Replacements in a nanobody modelled against a cupin domain protein

The target was an (S)-ureidoglycine aminohydrolase cupin domain-containing protein from Novispirillaceae.

Target sequence: MSLPIDAVRPIDPAAVPAERFTAAPEKLAAGSGEQAVWNVFSDTTGQFHCGLWEGAVGTLRVAYTENELCVLLSGRIELADEAGAVRAFAAGDAFVIPAGFRGEWRTLEACRKIYAIFESASSSSPAAAAD

Starting nanobody, numbered sequentially along the chain: QVQLVESGGGLVQAGGSLRLSCVVSGSTFLIRSIGWYRQAPGKQRELVAAISSAGSTNYVDSVKGRFTISKDNAKKTVYLQMNSLKPEDTADYFCNLEGYTPLNLNVWGQGTQVTVSS

Folding the sequences together gives this model.
Amino acid sequence: MSLPIDAVRPIDPAAVPAERFTAAPEKLAAGSGEQAVWNVFSDTTGQFHCGLWEGAVGTLRVAYTENELCVLLSGRIELADEAGAVRAFAAGDAFVIPAGFRGEWRTLEACRKIYAIFESASSSSPAAAAD
Amino acid sequence: QVQLVESGGGLVQAGGSLRLSCVVSGSTFLIRSIGWYRQAPGKQRELVAAISSAGSTNYVDSVKGRFTISKDNAKKTVYLQMNSLKPEDTADYFCNLEGYTPLNLNVWGQGTQVTVSS
Repeated sequence: MSLPIDAVRPIDPAAVPAERFTAAPEKLAAGSGEQAVWNVFSDTTGQFHCGLWEGAVGTLRVAYTENELCVLLSGRIELADEAGAVRAFAAGDAFVIPAGFRGEWRTLEACRKIYAIFESASSSSPAAAAD
Repeated sequence: QVQLVESGGGLVQAGGSLRLSCVVSGSTFLIRSIGWYRQAPGKQRELVAAISSAGSTNYVDSVKGRFTISKDNAKKTVYLQMNSLKPEDTADYFCNLEGYTPLNLNVWGQGTQVTVSS
């Protein structure tokens, strides 16, 4: 009837293999663009995903179609909007990046975060949201 | 590393059908969408159809009712079923994978040629 306890998953790099990749060149403003993700859970509707992310020092161009909760475990970052206004975050901080935000994710010290993302199927437009 | 490999292109008469396949190899996580694009000689690449991680689909108007995008998660494959093909559908067809931000994943396949003869 109910889910077993093993369905409750820790967000832990030992629980799933890391996926490592480099940001696309058009999205990379500075640094190597090297990243790693441990995606621990995706719901059956494909709308909710969560896990662990790591990024090297550098700057990524970002354009969010999804809402993202970030909980920083280590490092320091800045988010800059298109006008250049900045908010800084460090280990221990939690914040939400709402859908529609565009700008830069600047990793000032190599960063690890817990992420949770949501994008509604009814509001998503796969190709039209890519920019 | 994530790679996309297209197949299923070829020569077909107008009114015919083809099914394109896009096989995703490597790790497949935090994928926002996979889509089919096409490029005819001398033209810009244009979206044909896309499917999101949640299963939402989007089609360019010129293919609505004729083309269907679908996915098979067990085979890590996205399909484009093309029916009622017209000579105007002649192009190189490319698969594209976009990831959620901030991953900035954007991967293209090498393409498969579709030629529709009148």

All structures were predicted and all binding outcomes inferred from them, with nothing measured.

1. With p.Asn58Asp/p.Pro102Gln/p.Leu103Ile, the modelled interface improved over the starting nanobody, and this mutant became the template. In CDR3, Pro102 had only grazed the target, whereas Gln102 hydrogen-bonded to target Tyr64 and Lys113 and lay against target Trp105. Ile103 kept the contact with target Phe21 and the backbone bond to Gln35 but lost Val37. Asp58 in CDR2 remained peripheral. The longer, polar glutamine may have helped, although its effect was not isolated.

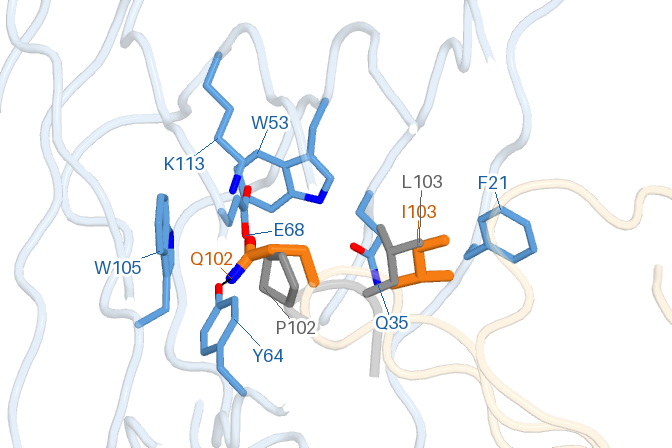
Replacements p.Pro102Gln/p.Leu103Ile near target Phe21, Gln35, Tyr64 and Lys113, with old side chains gray, new ones orange and target residues blue. Dashes in these pictures mark polar contacts in a single prediction; the text counts only contacts that most of the models share.

2. The mutant p.Ser53Gly/p.Tyr100His was predicted to bind far worse, and the template was kept. Glycine removed the CDR2 hydroxyl that had bonded to the backbone of target Gly46. In CDR3, Tyr100 had rested against target His49, Glu66 and Ile117, of which the smaller histidine retained only Ile117. Either loss could have contributed.

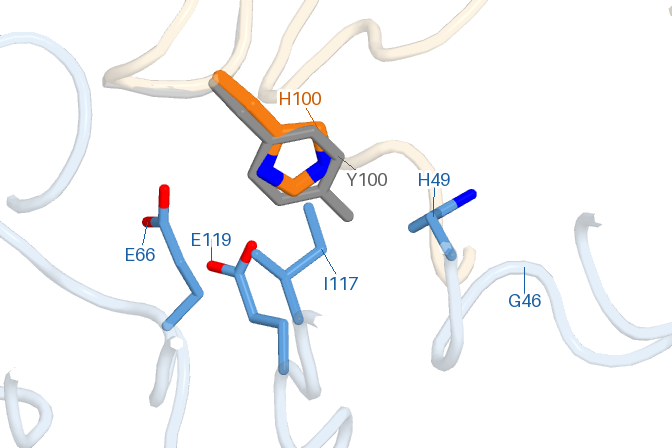
Replacement p.Tyr100His near target His49, Glu66 and Ile117.

3. A predicted loss followed p.Ser33Leu/p.Tyr100Phe/p.Gln102Pro, which was discarded. Leu33 in CDR1 sat more closely against target Pro126, and Phe100 preserved the tyrosine's packing while adding target Glu119. Pro102, however, gave up the hydrogen bonds to target Tyr64 and Lys113, and binder Thr101 lost a bond to target Glu66. These polar losses may have outweighed the added packing.

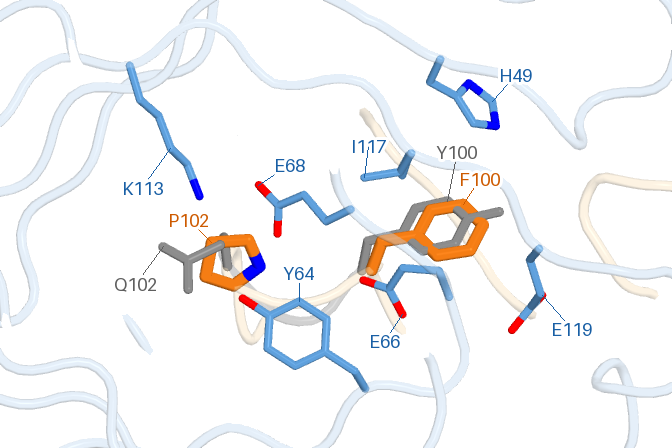
Replacements p.Tyr100Phe/p.Gln102Pro near target His49, Tyr64, Glu66 and Lys113.

4. The replacements p.Ile34Met/p.Thr101Ala left predicted binding essentially unchanged and were not adopted. Binder residue 34 had no stable target contact in either form. Ala101 lost the threonine's contact with target Val62 and its side-chain bonds to Ala63 and Glu66, but still met Tyr64 and bonded to Glu66 through its own backbone. The threonine hydroxyl therefore appeared dispensable.

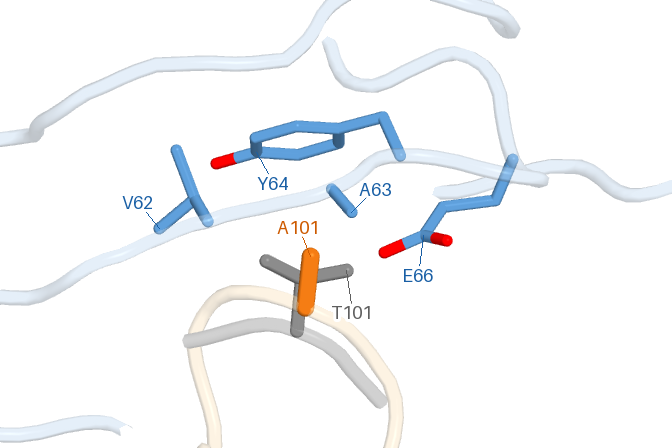
Replacement p.Thr101Ala beside target Val62, Ala63, Tyr64 and Glu66.

5. Combining p.Phe29Ser/p.Gly99Ser/p.Thr101Ala gave a predicted gain and a new template. In CDR1, Phe29 had merely leaned on target Glu19, whereas Ser29 bonded to it through both backbone and side chain, as suits a hydroxyl facing a carboxylate. Binder Ser27 lost its own bond to that glutamate. Ala101 behaved as before, and residue 99 still made no lasting contact. Ser29 was thus the likeliest contributor, though an indirect effect of Ser99 remained possible.

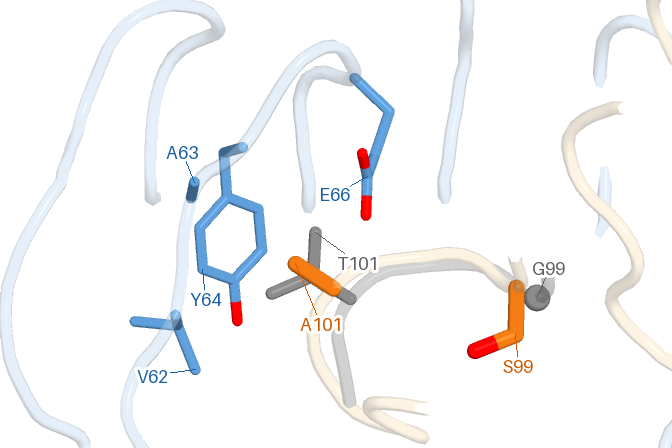
Replacements p.Gly99Ser/p.Thr101Ala with target Val62, Ala63, Tyr64 and Glu66.

6. Under p.Ser29Leu/p.Ala101Gly/p.Gln102Pro, the modelled interface deteriorated sharply, so the template stood. Leu29 traded the bonds to target Glu19 for contact with Asn39. Gly101 lost the backbone bond to target Glu66 and most of its contact with Tyr64. Pro102 gained a backbone bond to target Trp53, where Gln102 had made only glancing contacts in this template. That gain apparently did not offset the weakened anchoring of CDR1 and CDR3.

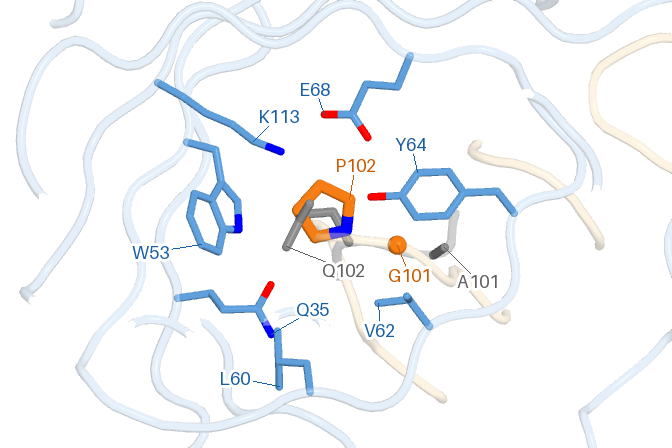
Replacements p.Ala101Gly/p.Gln102Pro near target Trp53, Tyr64 and Glu68.

7. Introducing p.Leu30Tyr/p.Ser56Lys/p.Asp58Leu was predicted to diminish binding, and the mutant was dropped. Leu30 had nestled among target Val37, Asn39, His49 and Tyr115. The tyrosine, perhaps too bulky for that site, lay against Glu19 and Phe21 instead, and binder Ser29 lost a bond to target Glu19. In CDR2, Lys56 and Leu58 preserved the contacts with target Ala121 and Pro126, respectively.

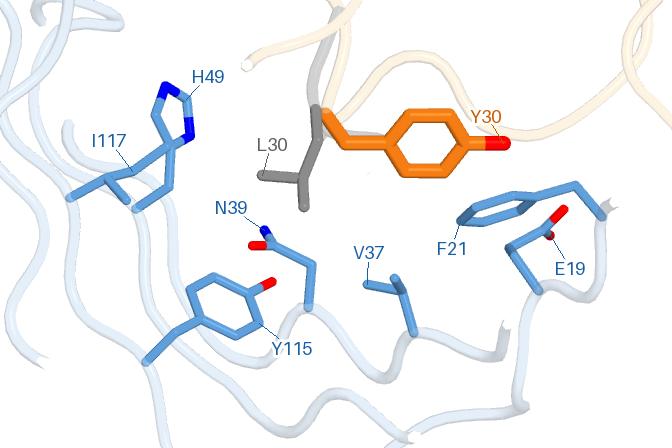
Replacement p.Leu30Tyr among target Glu19, Phe21, Val37, His49 and Tyr115.

8. The pair p.Tyr100Gly/p.Gln102Pro was predicted to bind worse and was set aside. Without the aromatic ring, residue 100 lost target His49, Ile117 and Glu119 and only brushed Glu66. Pro102 again bonded to target Trp53, and binder Arg32 formed a salt bridge with target Glu66, but these additions seemingly could not make up for the missing ring.

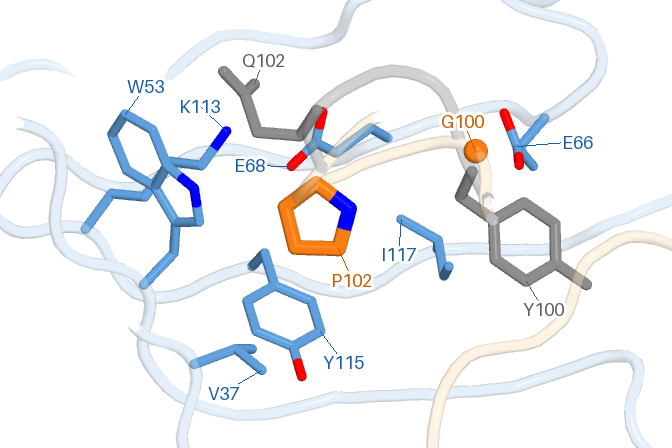
Replacements p.Tyr100Gly/p.Gln102Pro near target Trp53, Glu66, Tyr115 and Ile117.

9. No clear predicted change resulted from p.Ser56Asn/p.Ile103Arg/p.Asn104Thr, and the template was retained. Asn56 added a bond to target Ser124. Arg103 formed a salt bridge with target Glu19 but surrendered the isoleucine's contacts with Val37 and Gln35. In CDR3, Thr104 lost the asparagine's bond to the backbone of target Arg61, while bonding to Gln35 and touching Ala23 and Leu60. Gains and losses may have cancelled.

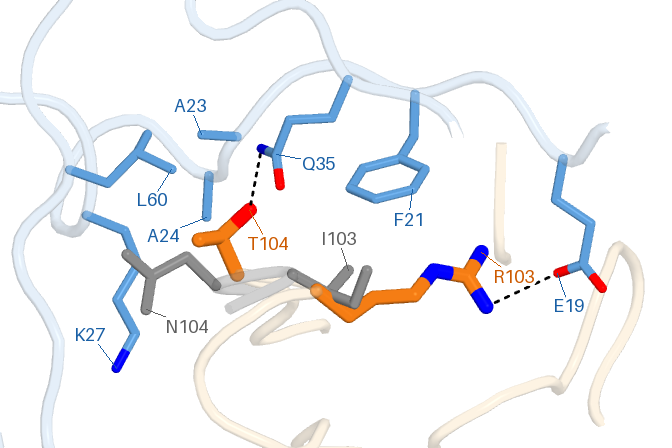
Replacements p.Ile103Arg/p.Asn104Thr near target Glu19, Phe21, Gln35 and Leu60.

10. For p.Ser27Leu/p.Ala101Tyr/p.Asn104Tyr, the result was a predicted loss, and none was carried forward. Leu27 in CDR1 kept target Phe21 but left Glu19. Tyr101 spread across target Val62, Ala63 and Tyr64, while Tyr104 stayed beside target Lys27 without bonding to Arg61. Extra bulk brought no net benefit, although the contacts did not single out a cause.

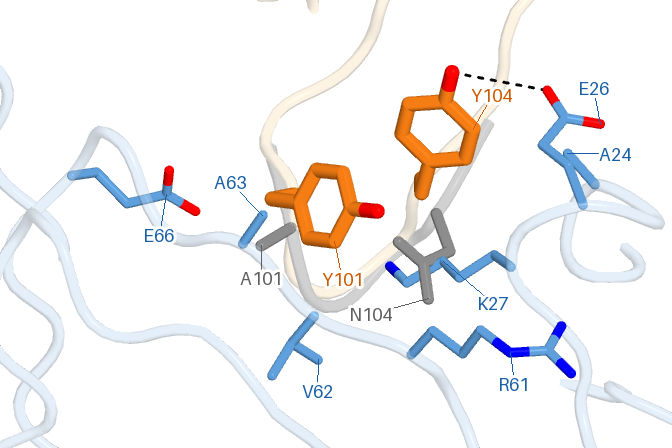
Replacements p.Ala101Tyr/p.Asn104Tyr near target Lys27, Arg61, Val62 and Ala63.

11. A large predicted loss accompanied p.Tyr100Arg/p.Ile103Phe, and the mutant was rejected. Arg100 gained a salt bridge with target Glu66 and a bond to His49 but lost Ile117 and Glu119. Phe103 extended to target Trp53 and Tyr115, while binder Leu30 lost target His49 and Tyr115. The larger side chains may have disturbed the nonpolar packing, despite the favorable charge pair.

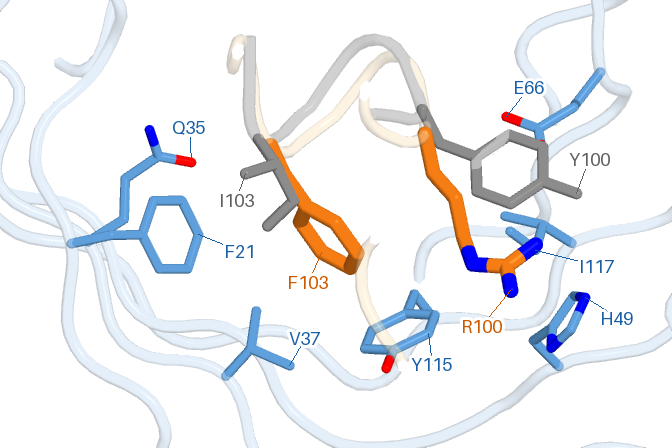
Replacements p.Tyr100Arg/p.Ile103Phe near target His49, Glu66, Tyr115 and Ile117.

12. The modelled interface deteriorated with p.Ser56Asn/p.Asn104Asp, which was not kept. Asn56 bonded more extensively to the target backbone between Ser120 and Ser124. Asp104, lacking the asparagine's hydrogen-bond donor, lost target Arg61. Asn56 had been tolerated in mutant 9, so the aspartate was the likelier cause. That mutant had also lost the Arg61 bond, however, suggesting that charge or the lack of compensating contacts mattered too.

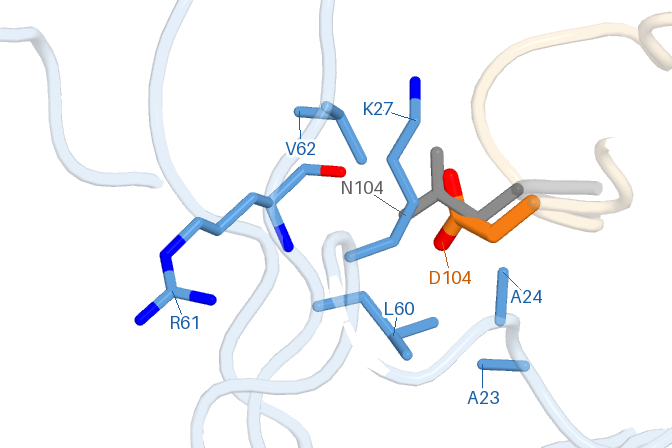
Replacement p.Asn104Asp near target Ala24, Lys27 and Arg61.

13. The mutant p.Ile34Met/p.Asn106Ser was predicted to bind better and became the template. Met34 again made no stable target contact, and Ser106 in CDR3 only skimmed target Glu26, to which the asparagine had bonded. Elsewhere, binder Thr28 gained target Phe21, and binder Tyr100 lost target Glu119. These contacts did not explain the improvement.

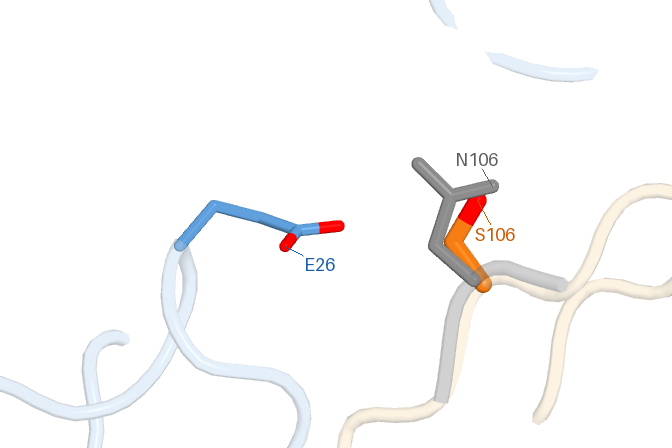
Replacement p.Asn106Ser beside target Glu26.

14. Replacements p.Ser29Arg/p.Thr57Lys/p.Asp58Tyr were predicted to diminish binding greatly, leaving the template in place. Despite its complementary charge, Arg29 only rested against target Glu19 and lost the serine's bonds. In CDR2, Lys57 drew away from its faint contact with target Pro126. Tyr58 kept that proline but lost the bond Asp58 made to target Ser125 in this template. Short polar side chains appeared better suited to positions 29 and 58.

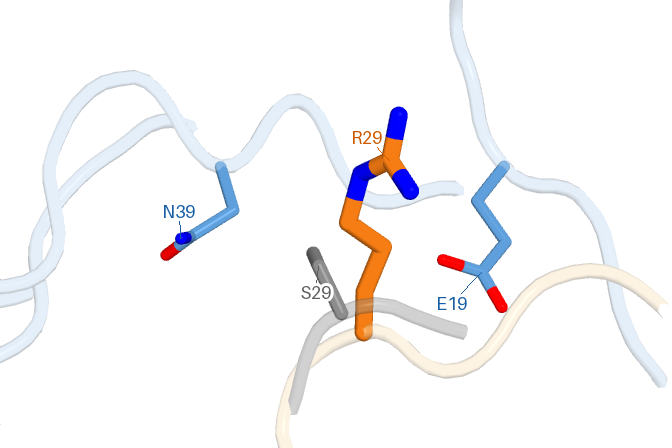
Replacement p.Ser29Arg near target Glu19 and Asn39.

15. With p.Ala54Thr/p.Asp58Ser/p.Asn104Gln, the nanobody was predicted to bind worse, and the mutant was discarded. In CDR2, Thr54 exchanged target Ala121 for Gln47 and a bond to Ser124. Ser58 lost target Ser125 and scarcely reached Pro126, which binder Ser52 also released. Gln104 gained target Ala24, Leu60 and Val62 but lost Arg61. A looser hold on the target's C-terminal tail may have contributed.

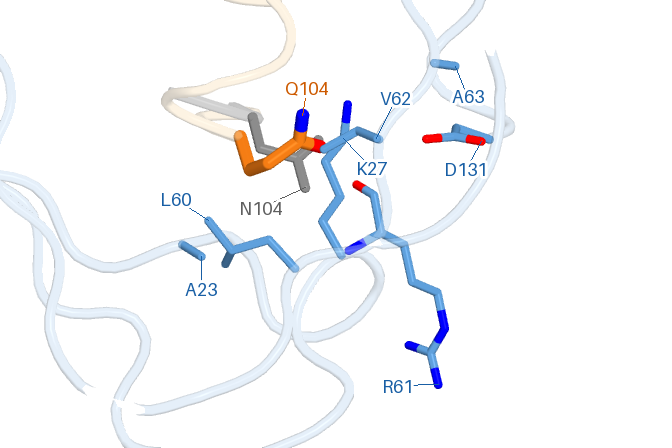
Replacement p.Asn104Gln near target Lys27, Leu60, Arg61 and Val62.

16. The set p.Arg32Ile/p.Gln102Ser/p.Asn104Asp produced a large predicted loss and was not adopted. Ile32 in CDR1 kept target Glu119 and added Thr65 and Ala129, while Ser102 replaced the glutamine's light contacts with a backbone bond to target Trp53. Asp104 formed a salt bridge with target Lys27 but again lost Arg61. Removing a positive charge and adding a negative one may have been unfavorable near this acidic surface, though the contacts alone did not account for the size of the loss.

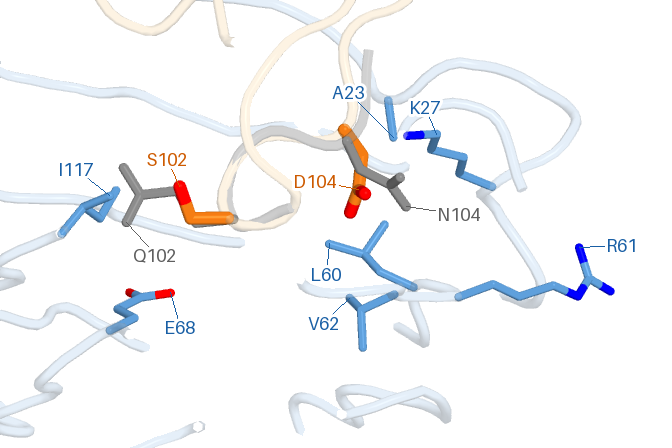
Replacements p.Gln102Ser/p.Asn104Asp near target Lys27, Arg61 and Glu68.

Mutant 13 was the best overall, carrying p.Phe29Ser/p.Ile34Met/p.Asn58Asp/p.Gly99Ser/p.Thr101Ala/p.Pro102Gln/p.Leu103Ile/p.Asn106Ser. It was predicted to bind far better than the starting nanobody, with moderate confidence in the modelled interface.

Final nanobody: QVQLVESGGGLVQAGGSLRLSCVVSGSTSLIRSMGWYRQAPGKQRELVAAISSAGSTDYVDSVKGRFTISKDNAKKTVYLQMNSLKPEDTADYFCNLESYAQINLSVWGQGTQVTVSS

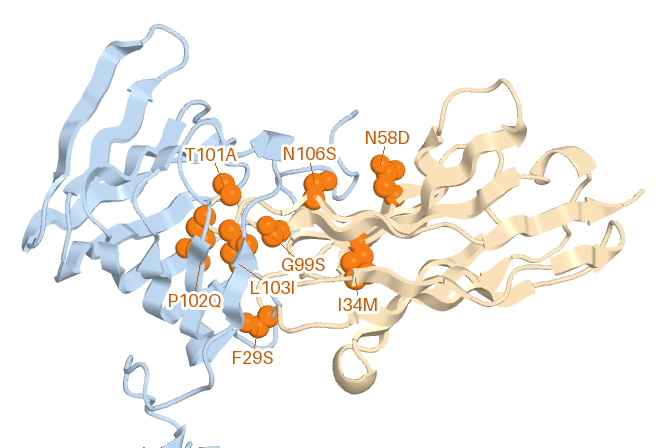
The final complex, with the target pale blue, the binder pale orange and side chains that differ from the start as orange spheres.

Because replacements were always combined, preferences at individual positions remained inferences. The predictions favored medium-sized aliphatic side chains against the target's strands: binder Leu30 at target Asn39, His49 and Tyr115, and binder Ile103 at target Phe21 and Val37. They also favored tyrosine at binder position 100, covering target His49, Glu66 and Ile117, and alanine or threonine at 101, meeting target Tyr64 with a backbone bond to Glu66. Glutamine was preferred at 102, although its hydrogen bonds did not persist. Around this core, short polar binder residues were favored: Ser29 at target Glu19, Ser53 at Gly46, Asp58 at Ser125 and Pro126, and Asn104 at Lys27 and Arg61.

The predictions argued against replacing binder Tyr100, restoring Pro102, introducing glycine at 53 or 101, placing bulky residues at 29, 30 or 58, and using phenylalanine at 103 or aspartate at 104. No mutant whose replacement itself formed a new salt bridge improved the modelled interface, so preserving the packing and nearby hydrogen bonds appeared more useful than adding charge pairs.